# Minibinder design against a DUF6362 protein from Lentibacter algarum

The target is a DUF6362 domain-containing protein from Lentibacter algarum, and the sequence used may be just one domain of it. Its binding site combines helical surface with long loops rich in proline and hydrophobic residues. The binder is a helical protein of 79 residues.

Target sequence: MGDEWTRATVADRLDLAADVMRSMPPVRPQGYVSAWPEYVSTFADQVGQEPRMKKPLPSPRMITQADEAMLWLRWVDKDIGEILWARANRKAWKGICWAHGVSRATASRRHEYGLAVVVWRLNGRTVPRKRSMDYVIQRTA

Starting binder: PEDEELAELFEEFDERMPGLEITLIHYYFFYLIYQELEENPDISEEEARRIAEEELEHEIDEEIFRAMYEIIRDYFRRR

Backbone model:
Amino acid sequence: MGDEWTRATVADRLDLAADVMRSMPPVRPQGYVSAWPEYVSTFADQVGQEPRMKKPLPSPRMITQADEAMLWLRWVDKDIGEILWARANRKAWKGICWAHGVSRATASRRHEYGLAVVVWRLNGRTVPRKRSMDYVIQRTA
Amino acid sequence: PEDEELAELFEEFDERMPGLEITLIHYYFFYLIYQELEENPDISEEEARRIAEEELEHEIDEEIFRAMYEIIRDYFRRR
Repeated sequence: MGDEWTRATVADRLDLAADVMRSMPPVRPQGYVSAWPEYVSTFADQVGQEPRMKKPLPSPRMITQADEAMLWLRWVDKDIGEILWARANRKAWKGICWAHGVSRATASRRHEYGLAVVVWRLNGRTVPRKRSMDYVIQRTA
Repeated sequence: PEDEELAELFEEFDERMPGLEITLIHYYFFYLIYQELEENPDISEEEARRIAEEELEHEIDEEIFRAMYEIIRDYFRRR
């Protein structure tokens, strides 16, 4: 049995996915039907508007892991997934709070909840519909 | 620039494969095939696929690869 997923390792993989998206070749994924949620493409478009220095290709393993991590975002509600992706792209909490109309405490809790939902799903568990965010968070590391 | 041409070719690929959900692997295969055909326009589909799969350490569906290869090959034949 391998190591279980934690909120931290999920966050690390989302960070990796954001880095891989920033390293993509000059083809932008606008207007395409992608396997991942639409807001992922929106952040890539914003990053890709500036001239890019040529970068080495990510390793094949990084590409596969990034694809997998971005698919995890389909498991969470859109608002929560947007927070996860914004943080993976190192967006400041101030901007996130403004965009979502919430306090820092609320945004932070939603971020932790989103990571926890992914952890539950990766460990083969079903997220209970009638339990609080705290219940879900507290049962992950 | 080359970036806009590649993007237009990729849109053509997307249209040719309706219902295919695009992943990062698809983008990197397309990019590598473009580079291979740019350097060796006479490379066969089978050899281009072998090189790309070896480089990415990932297998790709033959029908998907063929669509990418034909679009890019035809583009370079027009130039």

All structures and changes in binding described here are computed, not measured in the lab. Each design mutates the parent sequence, meaning the best binder so far, and is compared with it.

## Design 1: D3L/E21F

Binder D3, in helix 1, rests on target P26. Binder E21, in the following loop, touches target A35 and forms a salt bridge with target R74. D3L/E21F renders the binder less potent in the prediction, with no reliable binding pose. Both mutations trade an acid for a hydrophobic side chain, and either could be responsible. The starting binder stays the parent.

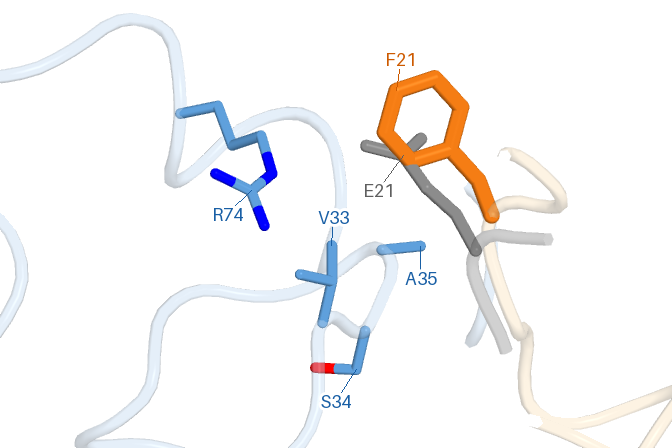
E21F near target V33, S34, A35 and R74, with the old side chain in gray, the new one in orange and target residues in blue. Only one of the repeated predictions is pictured each time, with dashes for its possible hydrogen bonds; some don't hold up in repeat predictions, and the text doesn't count them.

## Design 2: L24F/Y28L

Both positions lie in binder helix 2. L24 sits among target M21, M24, W36, A66, D67 and M70, while Y28 lies against target P25, L57, P58 and I63. After L24F/Y28L, the binder is predicted to hold on far more loosely than the parent. The complex cannot be modelled with confidence. Two hydrophobic contact points change shape together, so their effects are not separable here.

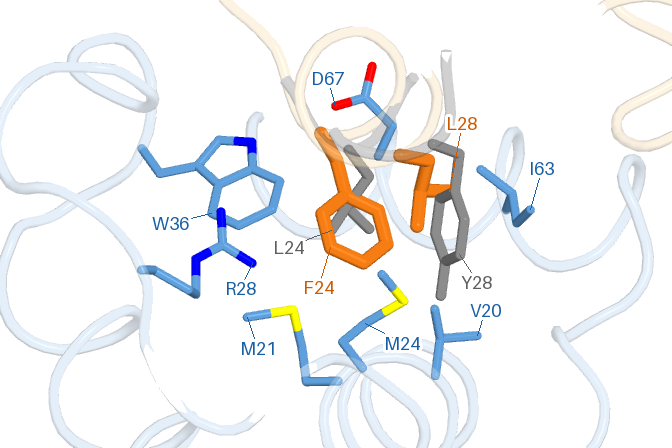
L24F/Y28L with target V20, M21, M24, R28, W36, I63 and D67.

## Design 3: D14S/Y28L

Binder D14, in helix 1, touches target Y32, and binder Y28 spans target P25, L57, P58 and I63. The binder bearing D14S/Y28L is expected to stick far worse than the parent, and its placement is uncertain. Y28L has now appeared in two large losses, which suggests that leucine cannot cover the surface the tyrosine ring does.

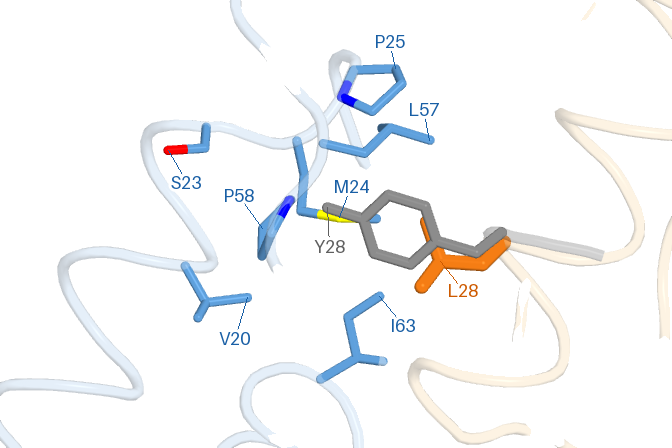
Y28L with target V20, S23, M24, P25, L57, P58 and I63.

## Design 4: D3E/I22P/E57G

Binder D3 and E57 touch target P26 and P60, respectively. Binder I22, in a loop, contacts target Y32 and makes backbone-to-backbone hydrogen bonds with target V33 and A35. Where D3E/I22P/E57G is made, predicted affinity slips, and no dependable pose emerges. Proline has no amide hydrogen to donate, so I22P may break the backbone pairing, though the other mutations could contribute.

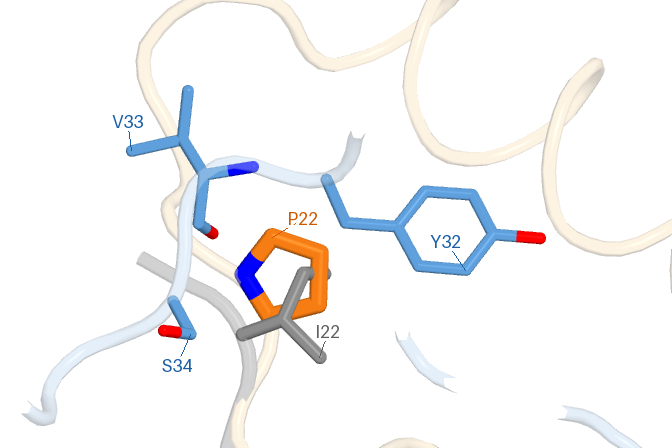
I22P, laid onto the parent's pose, with target Y32, V33 and S34.

## Design 5: D14L/I25M/P41V

Binder D14 touches target Y32. Binder I25, in helix 2, meets target I63 and hydrogen-bonds through its backbone to target D67, while loop residue P41 has no lasting target contact. D14L/I25M/P41V renders the binder more potent in the prediction and becomes the parent sequence.

Binder L14 reaches target P29 as well as Y32, M25 keeps the isoleucine's contacts, and V41 remains off the interface. Binder Y27 gains target P25 but loses target Y32 and W36, and binder F10 also leaves that tyrosine. Leucine plausibly suits the proline and aromatic rings better than aspartate, but no mutation is isolated.

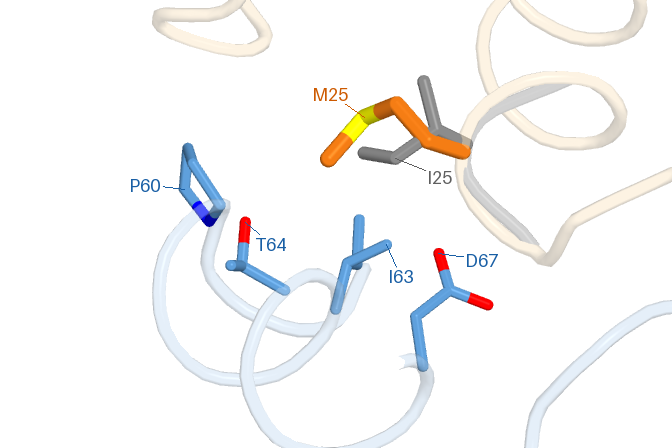
I25M with target P60, I63, T64 and D67.

## Design 6: E21Y/T23N/E57Q

Binder E21 contacts target V33 and A35 and pairs with target R74. In the same loop, T23 grazes target A35, W36 and D67, and binder E57 touches target P60. After E21Y/T23N/E57Q, the modelled hold on the target is looser than the parent's.

Binder Y21 adds target S34 but gives up the salt bridge, N23 settles against target D67, and Q57 keeps target P60. An aromatic ring may fit position 21 poorly, though the contacts do not single out a cause.

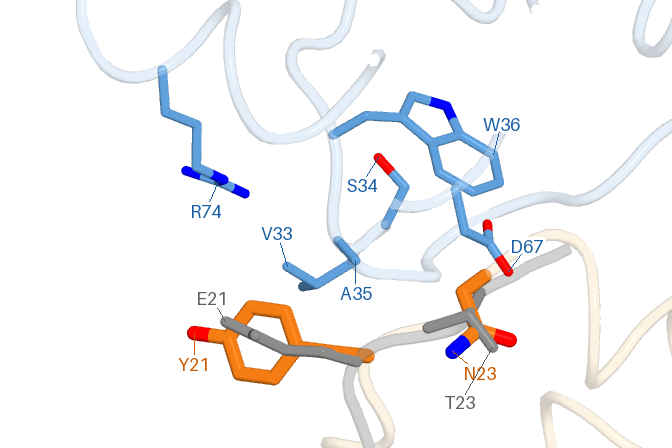
E21Y/T23N with target V33, S34, A35, W36, D67 and R74.

## Design 7: I22K/Y27R/Y28R

Binder I22 pairs its backbone with target V33 and A35. In binder helix 2, Y27 lies on target M24, P25 and V27, and Y28 on target L57, P58 and I63. The binder bearing I22K/Y27R/Y28R is predicted to stick far worse than the parent, with no trustworthy pose. Three positive charges arrive at a largely nonpolar surface, and burying any of them could be costly.

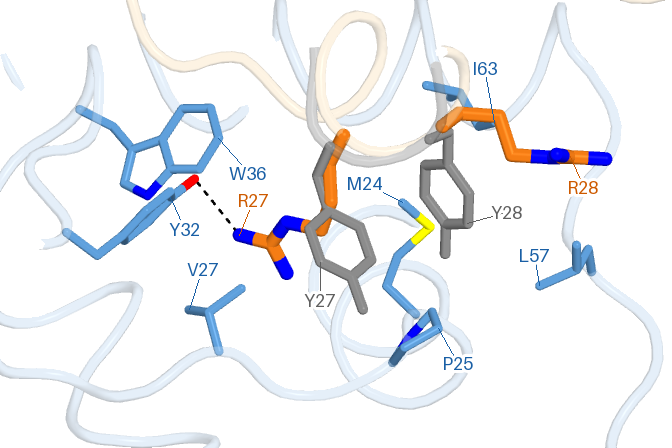
Y27R/Y28R with target M24, P25, V27, Y32, W36, L57 and I63.

## Design 8: L24F/Y27R

Binder L24 fills the pocket around target M21, W36 and M70, and binder Y27 covers target M24, P25 and V27. Where L24F/Y27R is made, predicted affinity is about preserved. The parent is kept.

Binder F24 trades target M24 for V20 and retains its backbone bond to target D67, while binder R27 touches only target M24. The pocket apparently accepts a larger hydrophobic residue. Tolerance of this pair also points toward position 28 in designs 2 and 7.

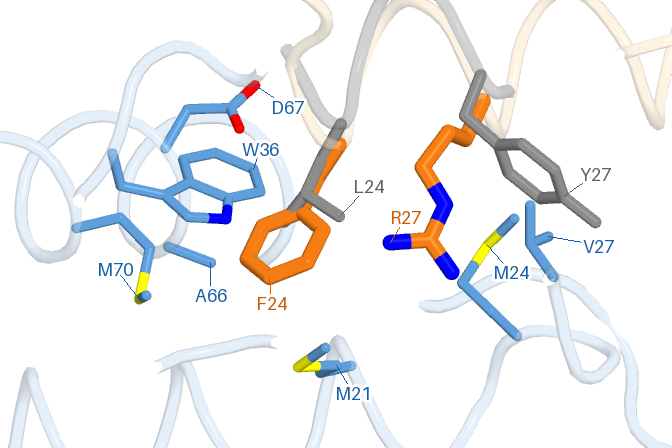
L24F/Y27R with target M21, M24, V27, W36, A66, D67 and M70.

## Design 9: Y28N/E57D

Binder Y28 contacts target L57, P58 and I63, and binder E57 touches target P60. Y28N/E57D renders the binder far less potent in the prediction, leaving its position unresolved. Shortening an acid is a modest change, so the likelier cause is small, polar asparagine replacing a ring on a hydrophobic patch.

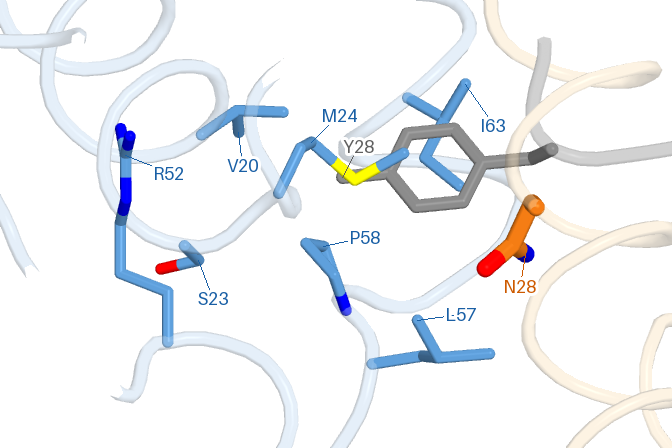
Y28N with target V20, S23, M24, R52, L57, P58 and I63.

## Design 10: L14A/L56K

Binder L14 lies against target P29 and Y32, and L56, in binder helix 3, brushes target P60 and I63. After L14A/L56K, the binder is expected to hold on more loosely than the parent.

Binder A14 keeps only target Y32, and K56 makes no stable contact. Helix 1 contacts rearrange, and binder L24 loses target M24 and A66. Reduced hydrophobic coverage is a plausible reason, from either mutation.

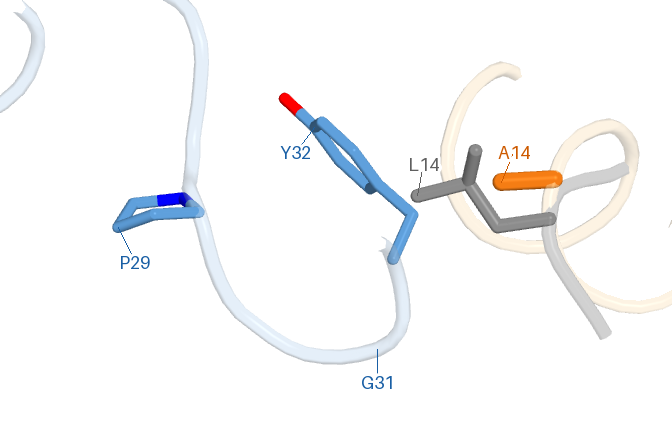
L14A with target P29, G31 and Y32.

## Design 11: Y27I

Binder Y27 sits against target M24, P25 and V27. The binder bearing Y27I is predicted to stick better than the parent and takes its place.

Binder I27 touches the same residues, and binder Y28 regains target P25. As the only mutation, Y27I accounts for the gain. A compact, branched side chain may fit this nonpolar loop better and let the neighboring tyrosine settle.

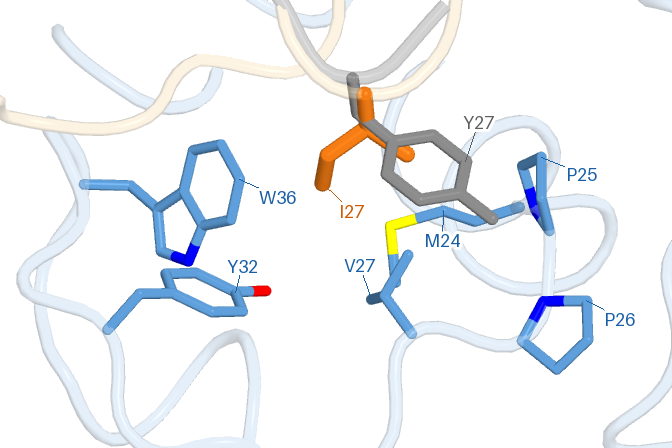
Y27I with target M24, P25, P26, V27, Y32 and W36.

## Design 12: E11D/Y28R/E57D

Binder E11, in helix 1, touches target P29. Binder Y28 contacts target P25, L57, P58 and I63, and binder E57 meets target P60. Where E11D/Y28R/E57D is made, predicted affinity falls sharply and no convincing pose remains. The acids merely shorten, so the probable cause is a charge replacing the ring at position 28.

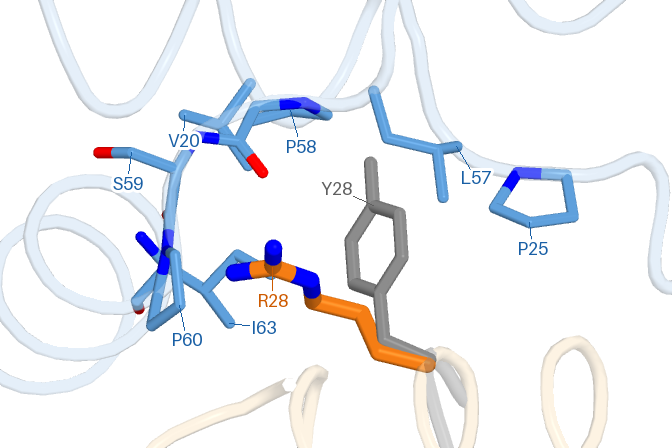
Y28R, laid onto the parent's pose, with target V20, P25, L57, P58, S59, P60 and I63.

## Design 13: D3E/L14V/L24P

Binder D3 touches target P26 and forms a salt bridge with target R52. Binder L14 contacts target Y32, and L24 occupies the hydrophobic pocket. D3E/L14V/L24P renders the binder far less potent in the prediction.

Binder E3 keeps target P26 but loses the salt bridge, and V14 keeps target Y32. Binder P24 touches only target W36 and D67, and lacks the amide hydrogen for the backbone bond to D67. The vacated pocket and missing bond probably explain much of the loss.

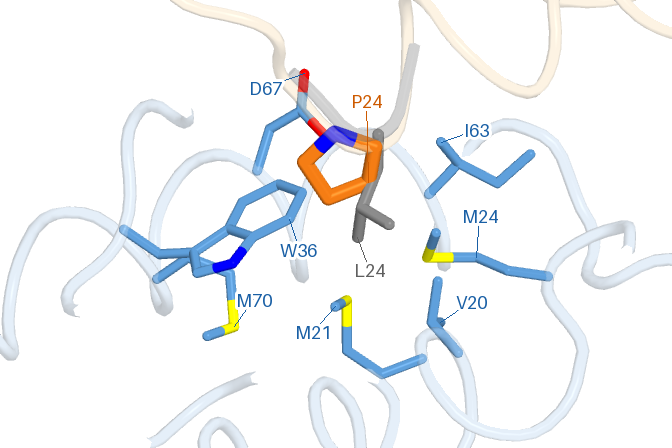
L24P with target V20, M21, M24, W36, I63, D67 and M70.

## Design 14: L24N/Y31Q

Binder L24 nestles among the target's methionines and W36, while Y31, further along helix 2, contacts target P25, M53 and L57. After L24N/Y31Q, the computed hold is far looser than the parent's, and the pose is unreliable. Both mutations put polar amides against greasy surfaces, which likely costs packing and leaves hydrogen-bonding groups unsatisfied.

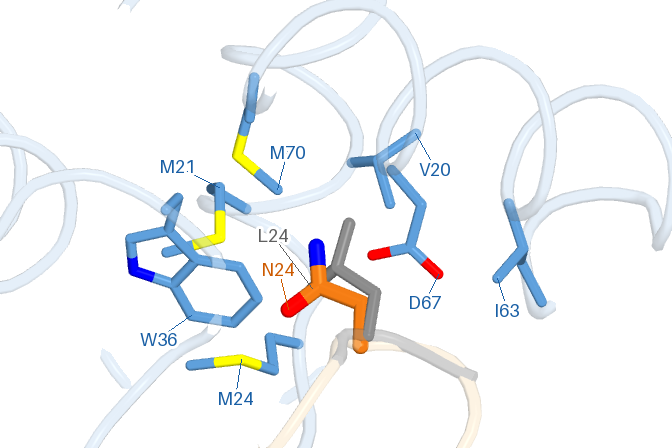
L24N, laid onto the parent's pose, with target V20, M21, M24, W36, I63, D67 and M70.

## Design 15: L6F/E21P

Binder L6, in helix 1, only skims target P25 and P26. Binder E21 touches target A35, with no salt bridge in this parent. The binder bearing L6F/E21P is predicted to stick better and becomes the parent sequence.

Binder F6 fits against target P25, P26 and M53, and P21 keeps target A35. Binder E11 picks up target R28, binder Y34 gains target M53, and target M24 passes from binder I27 to Y28. Aromatic rings stack well on prolines, and P21 may stiffen the binder's loop, so either mutation could help.

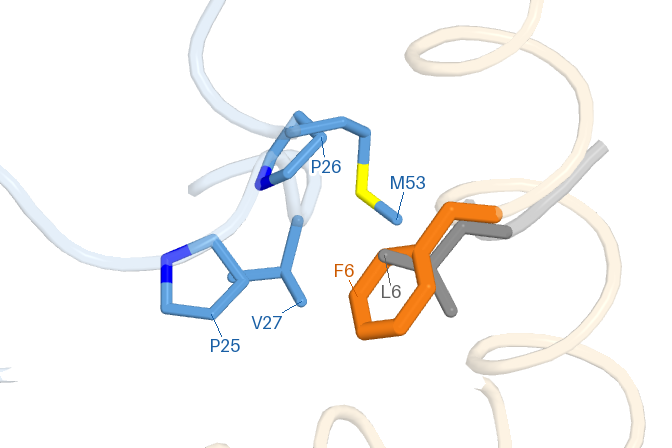
L6F with target P25, P26, V27 and M53.

## Design 16: E38R/F65L

Binder E38, in helix 2, and F65, in helix 4, make no lasting contact with the target. Where E38R/F65L is made, predicted affinity is essentially preserved. The new side chains also stay off the interface, which likely explains the tolerance. The parent is unchanged.

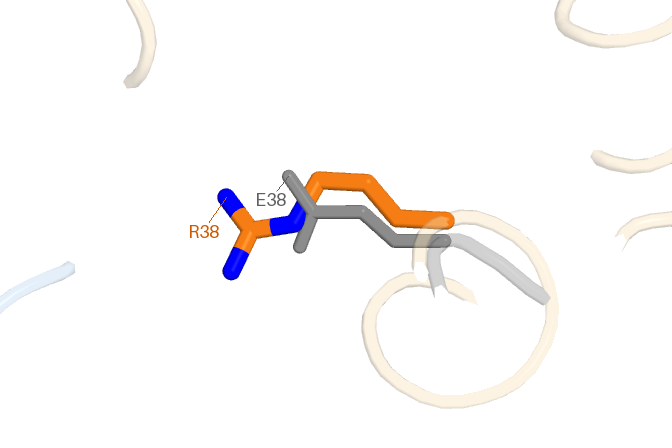
E38R, with no target residue close enough to be drawn.

## Design 17: E8R/E15K/I33V

In binder helix 1, E8 grazes target R28 and E15 has no stable contact. Nor does I33, in helix 2. E8R/E15K/I33V renders the binder neither clearly more nor less potent in the prediction, and the parent stays. Contacts at these positions are unchanged, so the reversed charges probably face mostly solvent.

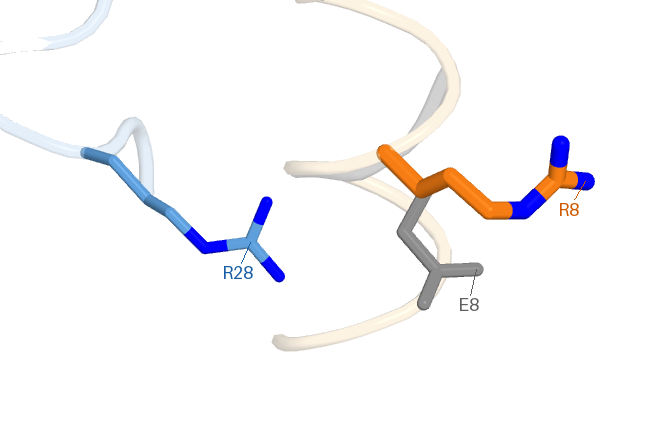
E8R with target R28.

## Design 18: L56A

Binder L56 lightly touches target P60 and I63. After L56A, the binder is expected to hold on about as tightly as the parent, which is retained. Binder A56 still brushes target P60. Binder Y28 gains target P60 while losing target M24, P25 and P58, and binder I27 regains target M24. The leucine's bulk appears dispensable.

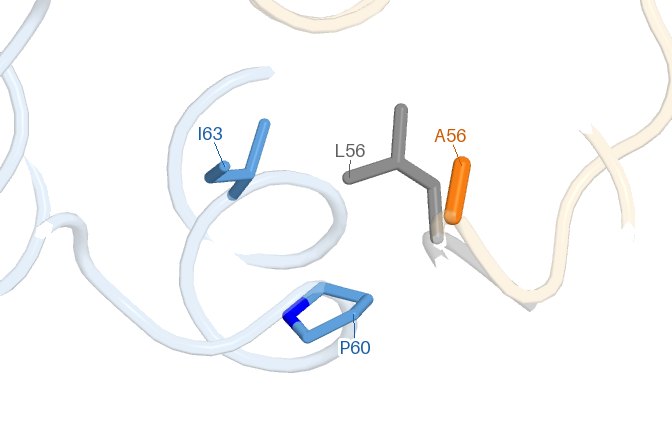
L56A with target P60 and I63.

## Design 19: D3F/L56V

Binder D3 rests on target P26 and hydrogen-bonds to the backbone of target R52 and M53. Binder L56 skims target P60 and I63. The binder bearing D3F/L56V is predicted to stick far worse than the parent.

Binder F3 keeps target P26 but cannot make those hydrogen bonds, and V56 still grazes target P60. Binder F6 loses target M53, and binder Y28 loses target M24 and P25. Since alanine is tolerated at position 56, losing the aspartate is the likelier cause.

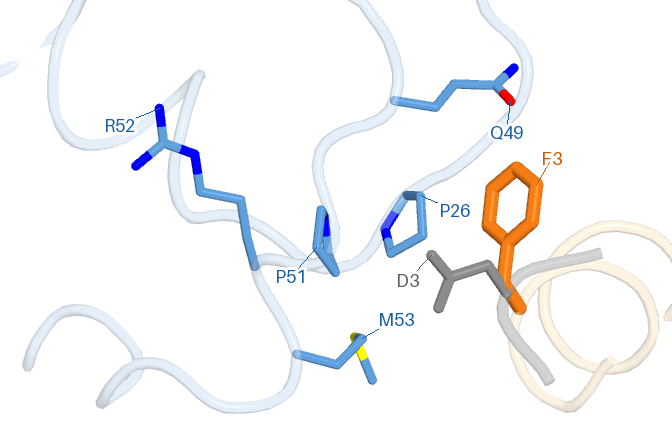
D3F with target P26, Q49, P51, R52 and M53.

## The final binder and what the target favors

Design 15 is the best overall, carrying L6F/D14L/E21P/I25M/Y27I/P41V. It is predicted to bind far better than the starting binder, with a confidently modelled interface.

Final binder: PEDEEFAELFEEFLERMPGLPITLMHIYFFYLIYQELEENVDISEEEARRIAEEELEHEIDEEIFRAMYEIIRDYFRRR

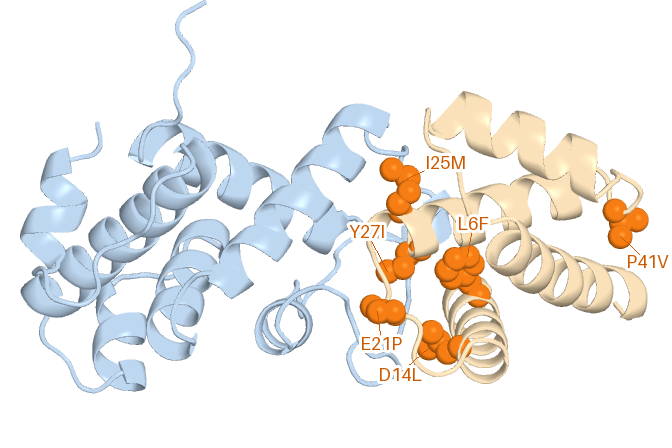
The whole final complex, with the target in pale blue, the binder in pale orange and side chains that differ from the start as orange spheres.

The predictions favor a hydrophobic face on binder helix 2. Position 24 suits leucine, or apparently phenylalanine, in the pocket around target M21, W36 and M70. Position 28 favors tyrosine against target P25, L57, P58 and I63, and every design replacing it fares far worse, though always alongside other mutations. Isoleucine beats tyrosine at position 27, the only gain traced to a single mutation. Binder M25 and Y31 extend this face toward target I63 and M53, respectively.

In binder helix 1, the favored combination has phenylalanine at position 6 on target P25 and P26, leucine at 14 on target Y32, and aspartate at 3 bonding to the target backbone. The binder's own backbone also anchors the modelled complex, pairing I22 with target V33 and A35, and L24 and M25 with target D67.

The predictions argue against proline at binder positions 22 and 24, polar residues at 24, smaller or charged residues at 28, and replacing D3. Position 21 accepts proline, whereas designs with an aromatic residue there do worse. Binder positions 8, 15, 33, 38 and 65 tolerate the changes tried, as does 56 with alanine, but none offers a predicted gain.